# Shaping a minibinder against a phosphopantetheine-binding protein

The starting design is a 74-residue minibinder that lays its first two helices against a phosphopantetheine-binding protein from Curtobacterium. All structures and binding outcomes here are computed, not measured.

Target sequence: MTVADPTPDNLVTLIRTNVEELSHLDGADKTFDDLDLDSLSMVEIATIIGQTYGVPLGEEEVVDAGDFTALSALVRGRTNA

Starting binder sequence: SLRAARDAPLAELKRAIDENPDVPPERVARILYAAGFGSVSEEEAREVMRALFPRSEERAERHLRAFRELLARQ

Structure prediction before any mutation:
């Protein structure tokens, strides 16, 4: 089974298509603070990305990453484990 | 393990629910589906909702109904 590379743009596309409240997300350039995400959205992002790429990923790590670029690097690092 | 992978999202979801007591049932249902609960039995789904909403059977039933509705749309 093949999944798209976890690039920032691919993570944005994954979240835009799966999270109705973020359907207007259009790029990886805004931080999660800029997007005004609540804790439930952070859990949802962590769950979708973690399940899609088969890696452990939690809310705290999404919060600490702060944007899709940092999150992409974290996910990429864990897919090699 | 697969069981551990499903337990971690449930624990985080429960914490977020406790912080946001007015969470809409459709959001909870969507997260459960993403976490891999789309193929559980009716009894398993009910037990998950009771674990997420241990103090209110009424809330657990509302959320279970929303989850069933989501599954029907898939």
């Amino acid at each position: 089974m093949t999944v798209a590379d976890p690039t920032p743009d691919n993570l944005v596309t994954l979240i835009r298509t799966n999270v109705e409240e973020l359907s207007h997300l259009d790029g990886a350039d805004k931080t999660f603070d800029d997007l005004d995400l609540d804790s439930l959205s952070m859990v949802e992002i962590a769950t979708i990305i973690g399940q899609t790429y088969g890696v452990p990923l939690g809310e705290e790590e999404v919060v600490d990453a702060g944007d899709f670029t940092a999150l992409s690097a974290l996910v990429r690092g864990r897919t090699n484990a | 393990s697969l069981r551990a992978a499903r337990d971690a999202p449930l624990a985080e979801l429960k914490r977020a629910i406790d912080e946001n007591p007015d969470v809409p049932p459709e959001r909870v249902a969507r997260i459960l589906y993403a976490a891999g609960f789309g193929s559980v039995s009716e009894e398993e789904a009910r037990e998950v909702m009771r674990a997420l909403f241990p103090r209110s059977e009424e809330r657990a039933e509302r959320h279970l109904r929303a989850f069933r509705e989501l599954l029907a749309r898939q």

On binder helix 1, E12 rests against target V43, G58 and E59, R15 forms a salt bridge with target E59, and E19 hydrogen-bonds to target S39. Binder A16, V23, R27 and I31 gather around target L40. From helix 2, R27 pairs with target D38 and hydrogen-bonds to S41, while R30 pairs with target E21 and E44.

Each mutant is built on the working design, the best one so far, and compared with it.

## Helix 2 and the acidic patch

The first mutant combines R27F and R30E, and it ranks far lower. The original arginines pair with target D38, E21 and E44, whereas the mutant has no reliable modelled placement. Removing two positive charges and adding a negative one probably suits this acidic surface poorly.

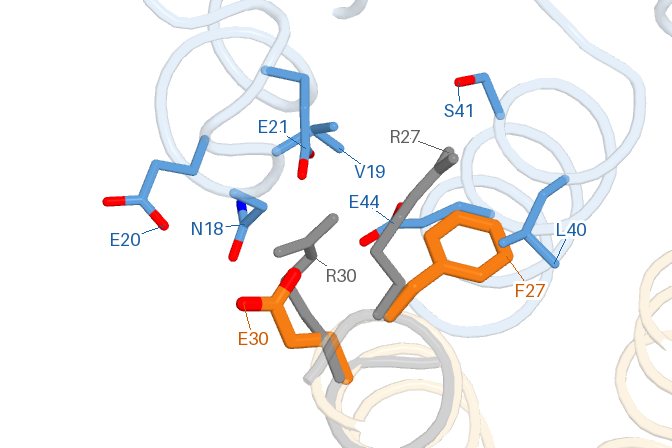
R27F and R30E laid onto the earlier pose near target E21, L40 and E44, with old side chains gray, new ones orange and target residues blue. Here and below, any dashes link polar atoms that lie close in one sampled model; the text follows the consensus of the predictions, so the two can differ.

E12F with R30I is predicted to destabilize the complex severely. Binder E12 had hydrogen-bonded to the backbone of target E59, and R30 had bridged to target E21 and E44. Neither hydrophobic side chain can make such bonds, and no convincing bound arrangement emerges.

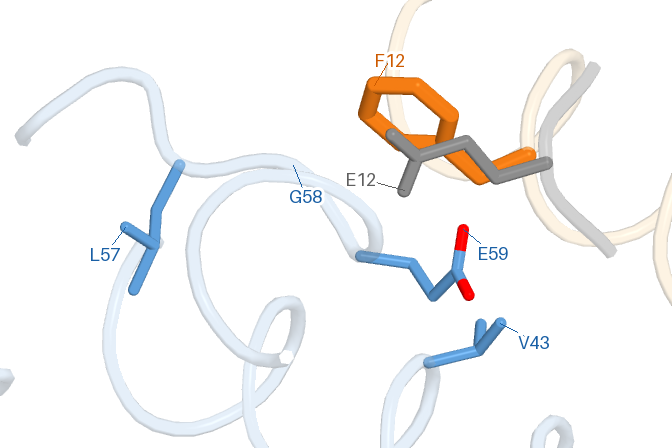
E12F beside target V43, G58 and E59.

Swapping in R27N and I31Y is expected to hurt greatly, and it leaves the binder's position uncertain. Asparagine lacks the charge that paired with target D38, and tyrosine may be too large for the place isoleucine fills against target L40 and E44. Either swap could be responsible.

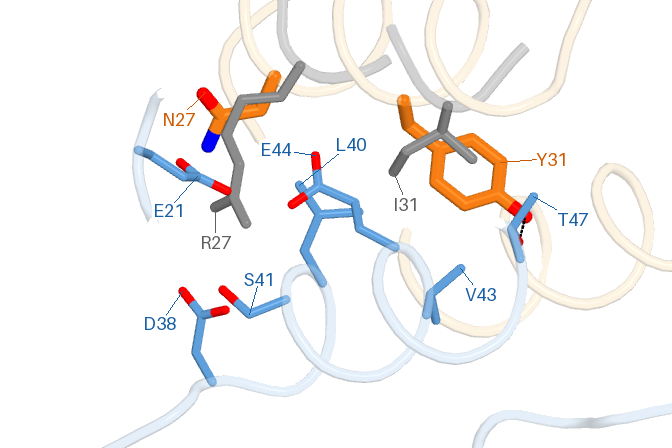
R27N and I31Y with target D38, L40, S41 and E44.

The L2E and A35P mutant ranks about level with the working design and is not kept. Binder position 2 makes no lasting contact with either side chain. A35 only grazes target T47 and Q51, while P35 hydrogen-bonds to Q51 through its backbone. Binder F37 also settles against target T47, and R30 trades target E44 for E20, with no net predicted benefit.

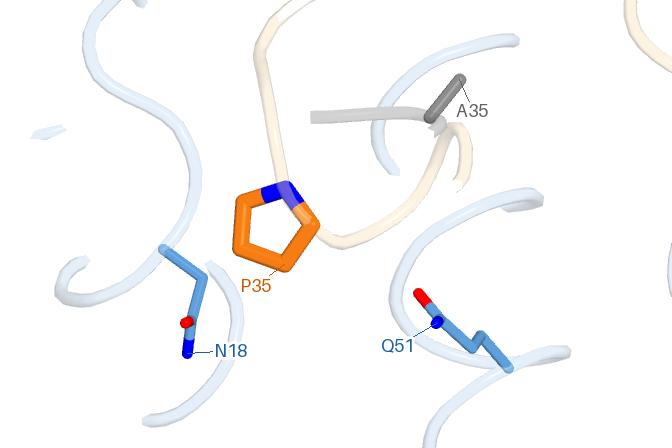
A35P near target N18 and Q51, with the old binder laid onto the new pose.

R30S together with I31R is predicted to be very harmful, and the model cannot place this binder with confidence. Serine gives up the salt bridges to target E21 and E44. An arginine one position along evidently does not compensate, perhaps because it replaces a compact hydrophobic neighbor of target L40.

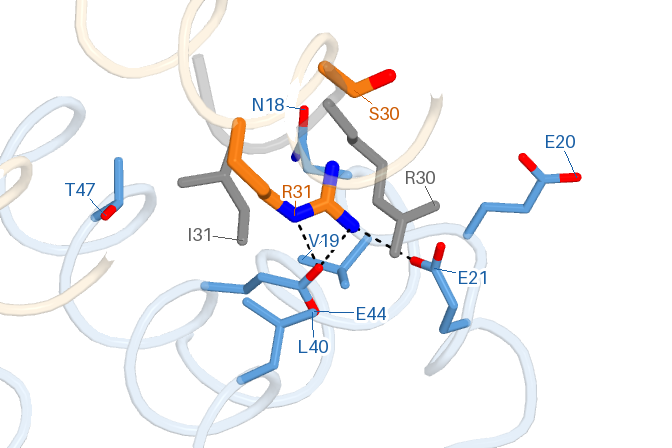
R30S and I31R near target E21, L40 and E44.

Pairing I31R with R30N also ranks far lower. Asparagine can hydrogen-bond, but like serine it offers no charge to the target's glutamates, and the bound position again stays unresolved. Since both mutants contain I31R, they cannot reveal the cost of losing binder R30 alone.

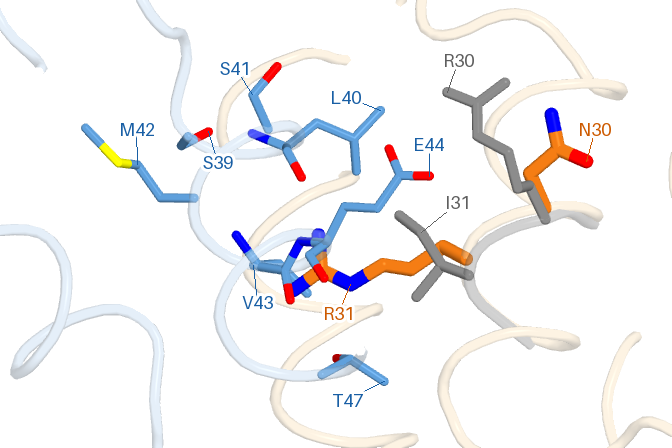
R30N and I31R laid onto the earlier pose beside target L40, V43 and E44.

## The end of helix 2 and the rim around target L40

A34L with A35G ranks higher and becomes the working design. Binder L34 keeps alanine's light touch on target T47, I48 and Q51 and also reaches N18, while G35 gains a backbone hydrogen bond to target Q51. Elsewhere, binder N20 meets target L40 as I31 leaves it, and R30 switches from target E44 to E20. The proline mutant showed the same backbone bond and switch without a gain, so these alone probably do not explain the result.

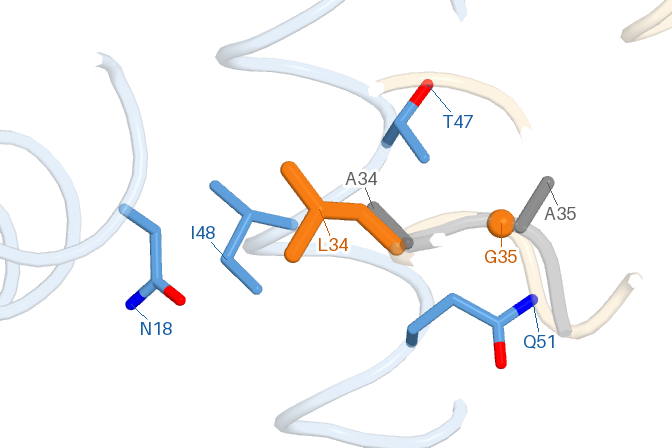
A34L and A35G facing target N18, T47, I48 and Q51.

R27H and G36Y are expected to hurt badly, and they yield no dependable model of the complex. In the working design, binder R27 bridges to target E21, D38 and E44, a span that the shorter, mostly neutral histidine is unlikely to cover. Tyrosine also adds bulk to a binder loop where glycine just brushes target Q51.

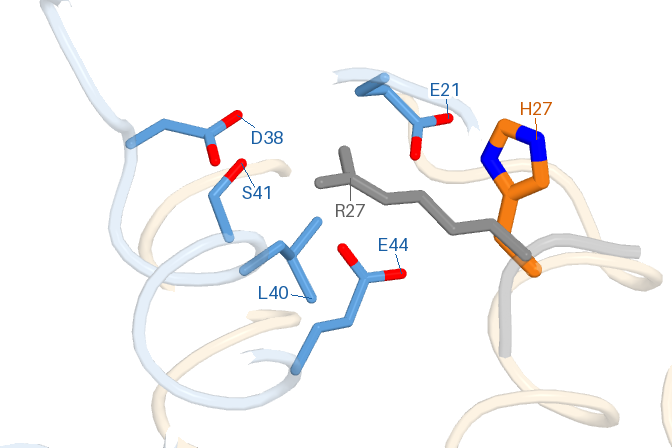
R27H laid onto the earlier pose among target E21, D38, S41 and E44.

The next mutant, E12Q with N20G, ranks much lower. Binder Q12 still hydrogen-bonds to the backbone of target E59 and adds a bond to that of L57. Glycine, however, loses N20's hydrogen bond to target S39 and its contact with L40, and binder E19 lets go of S39 too. Those losses are a plausible cause, though the swaps are not tested separately.

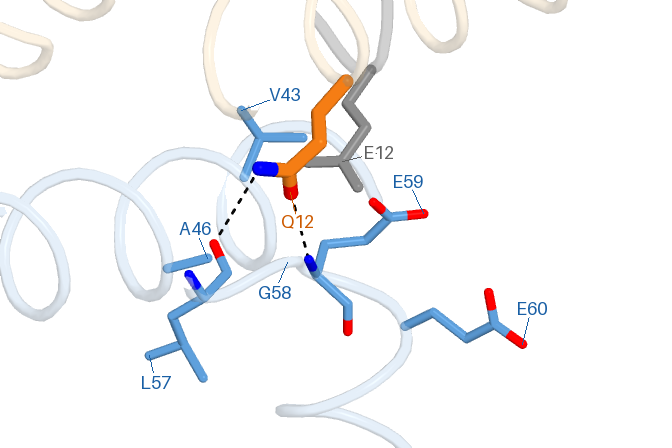
E12Q alongside target L57, G58 and E59.

G35L plus G36H is predicted to be strongly destabilizing. Leucine leans on target T47 and histidine hydrogen-bonds to target Q51, but the backbone bond from binder position 35 to Q51 disappears. Binder N20 also loses its bond to target S39, and R30 its packing against target E20. New contacts need not make up for those they displace.

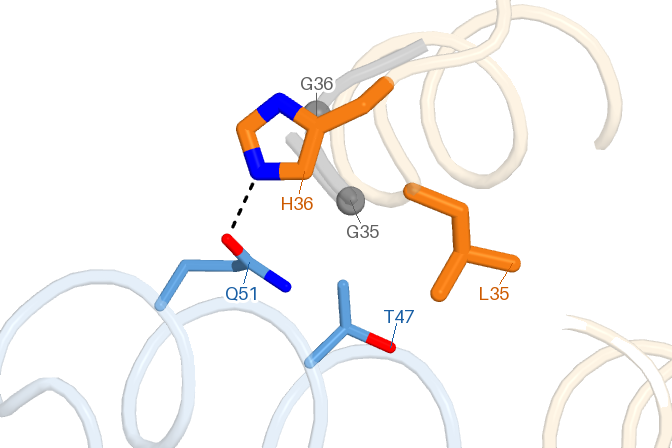
G35L and G36H next to target T47 and Q51.

With I31W and L34E, the design ranks far lower and has no well-defined seat on the target. Tryptophan may crowd the spot where isoleucine meets target E44. Glutamate brings negative charge toward an already acidic surface, replacing a leucine that skims target I48 and its neighbors.

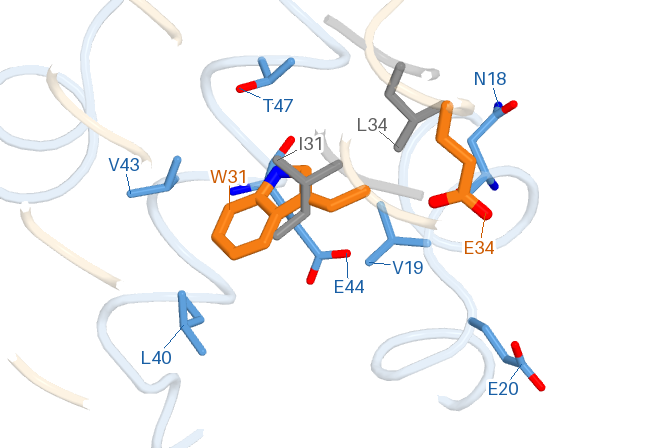
I31W and L34E near target N18, E20, E44 and T47.

N20I with G35K is predicted to be harmful, though less drastically. Binder I20 lies against target D38 and L40, but its side chain cannot hydrogen-bond to S39. Binder K35 bonds to target T47 and gives up the backbone bond to Q51. Added packing by binder E12 and I31 apparently fails to offset these changes.

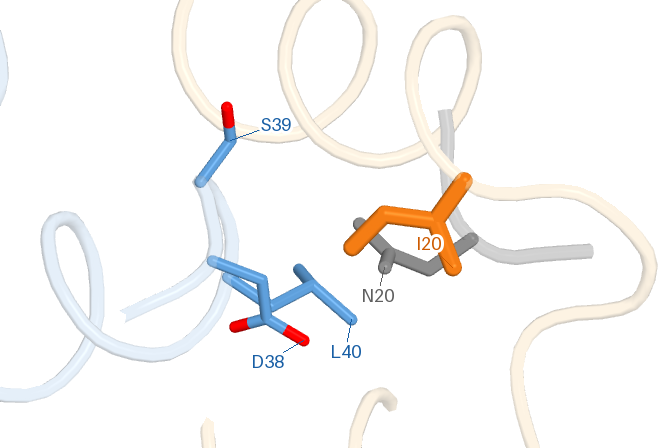
N20I beside target D38, S39 and L40.

## The middle of helix 2 and its neighbors

The swaps R27K and R30Y put the design much lower in the ranking. Lysine keeps the salt bridges to target E21 and E44 and the bond to S41, but misses D38. Tyrosine replaces the bridges to target E20 and E21 with a hydrogen bond to the backbone of N18. Binder N20 also slips off target S39 and L40. Keeping a positive charge at binder position 27 is not enough in this pairing.

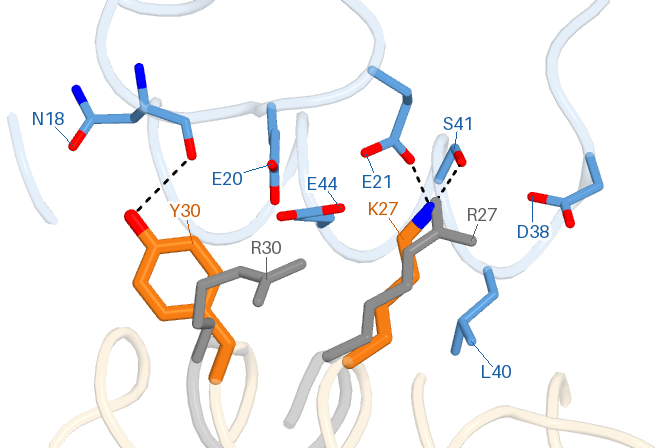
R27K and R30Y with target N18, E20, E21, D38 and E44.

Combining R27N with G36L is expected to hurt severely, and no trustworthy placement results. As in the earlier R27N mutant, a short, neutral amide cannot supply arginine's salt bridges to the target. Leucine may also restrict a binder loop that glycine leaves flexible.

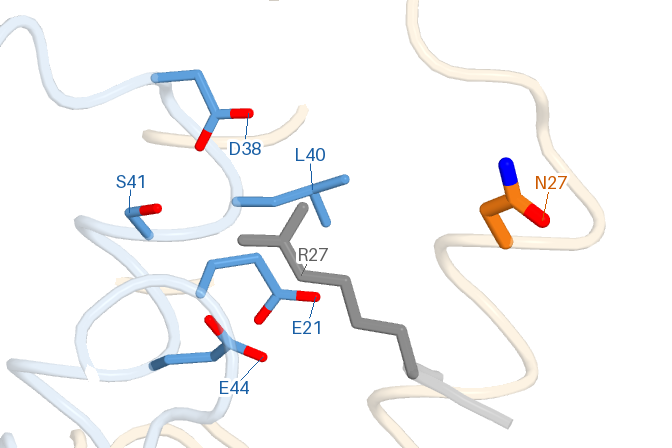
R27N laid onto the earlier pose near target E21, D38 and E44.

I17L and L34S together rank far lower. Binder position 17 loses its faint contact with target L40, while S34 sits against target I48. The larger changes are indirect: binder A16 parts from target S39, and N20 from both S39 and L40. This suggests that swaps at lightly touching positions can shift how the binder sits.

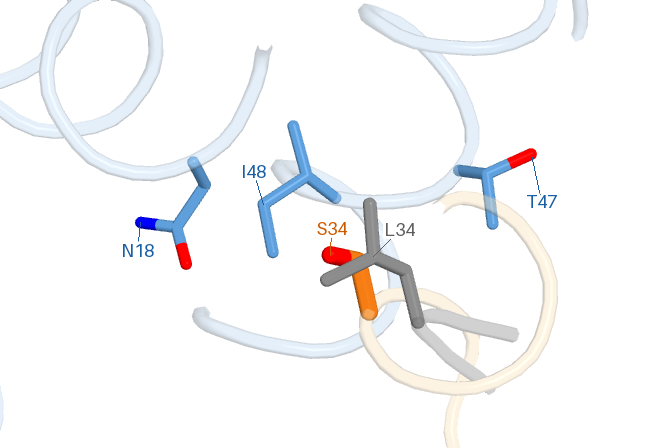
L34S facing target N18, T47 and I48.

## Along the target helix from V43 to Q51

I31Y with G36H is predicted to destabilize the complex greatly, leaving its geometry in doubt. The aromatic ring may not fit where binder I31 meets target E44, and histidine replaces the loop glycine near target Q51. Both swaps have appeared in other low-ranking mutants, but neither on its own.

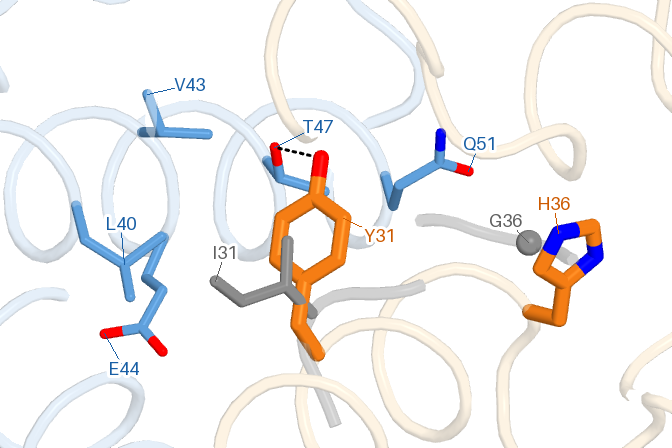
I31Y and G36H along target L40, E44, T47 and Q51.

P9F with G35Q is predicted to be helpful, and both swaps join the working design. Binder P9 has no stable target contact, whereas F9 lightly meets target V43 and T47. Binder Q35 rests on target T47 and hydrogen-bonds to it while retaining the backbone bond to Q51, which L35 and K35 lost. That combination may contribute, as may F9. The gain comes even though binder R27 loses its bridge to target E21 and binder E12 lies near the like-charged target E59.

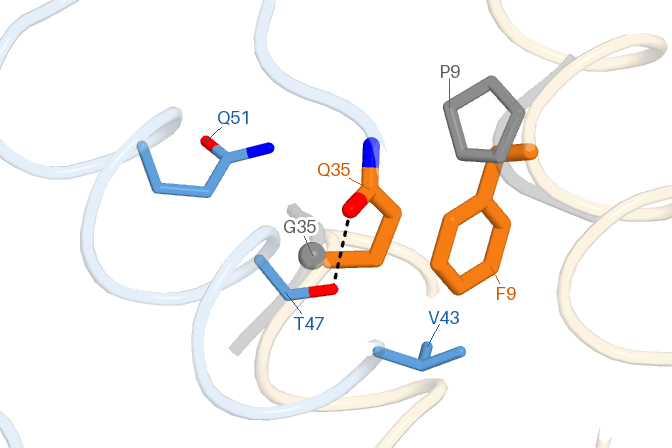
P9F and G35Q near target V43, T47 and Q51.

## The whole interface

The best design carries P9F, A34L and, by way of glycine, A35Q. It ranks far higher than the start, and its interface is predicted with confidence.

Final binder sequence: SLRAARDAFLAELKRAIDENPDVPPERVARILYLQGFGSVSEEEAREVMRALFPRSEERAERHLRAFRELLARQ

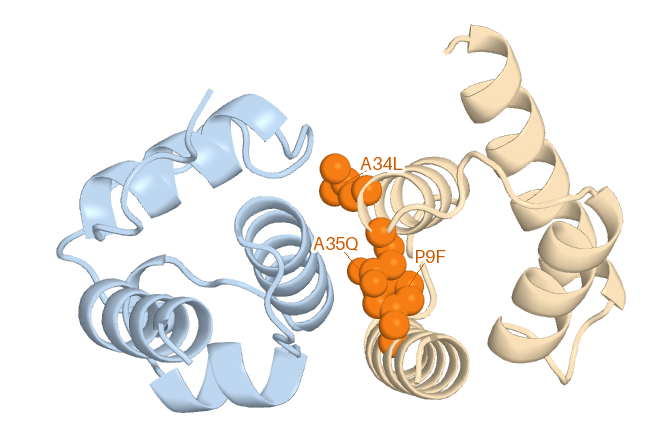
The final complex, with the target pale blue, the binder pale orange and the side chains changed by P9F, A34L and A35Q as orange spheres.

Because the swaps come in pairs, preferences at single positions are inferences. The predictions favor long, positive side chains over the target's acidic patch, with binder R27 reaching target D38 and E44, and R30 reaching target E20 and E21. They favor a compact hydrophobic residue at binder position 31, close packing of A16, N20 and V23 around target L40, and polar side chains at binder positions 19 and 20 that hydrogen-bond to target S39.

At the edge, the favored binder has leucine at 34, phenylalanine at 9, and a glutamine at 35 that engages target T47 while its backbone holds Q51. The predictions argue against replacing R27 or R30, putting aromatic or charged residues at 31, making 34 polar or acidic, removing the amide at 20, or adding bulk at G36.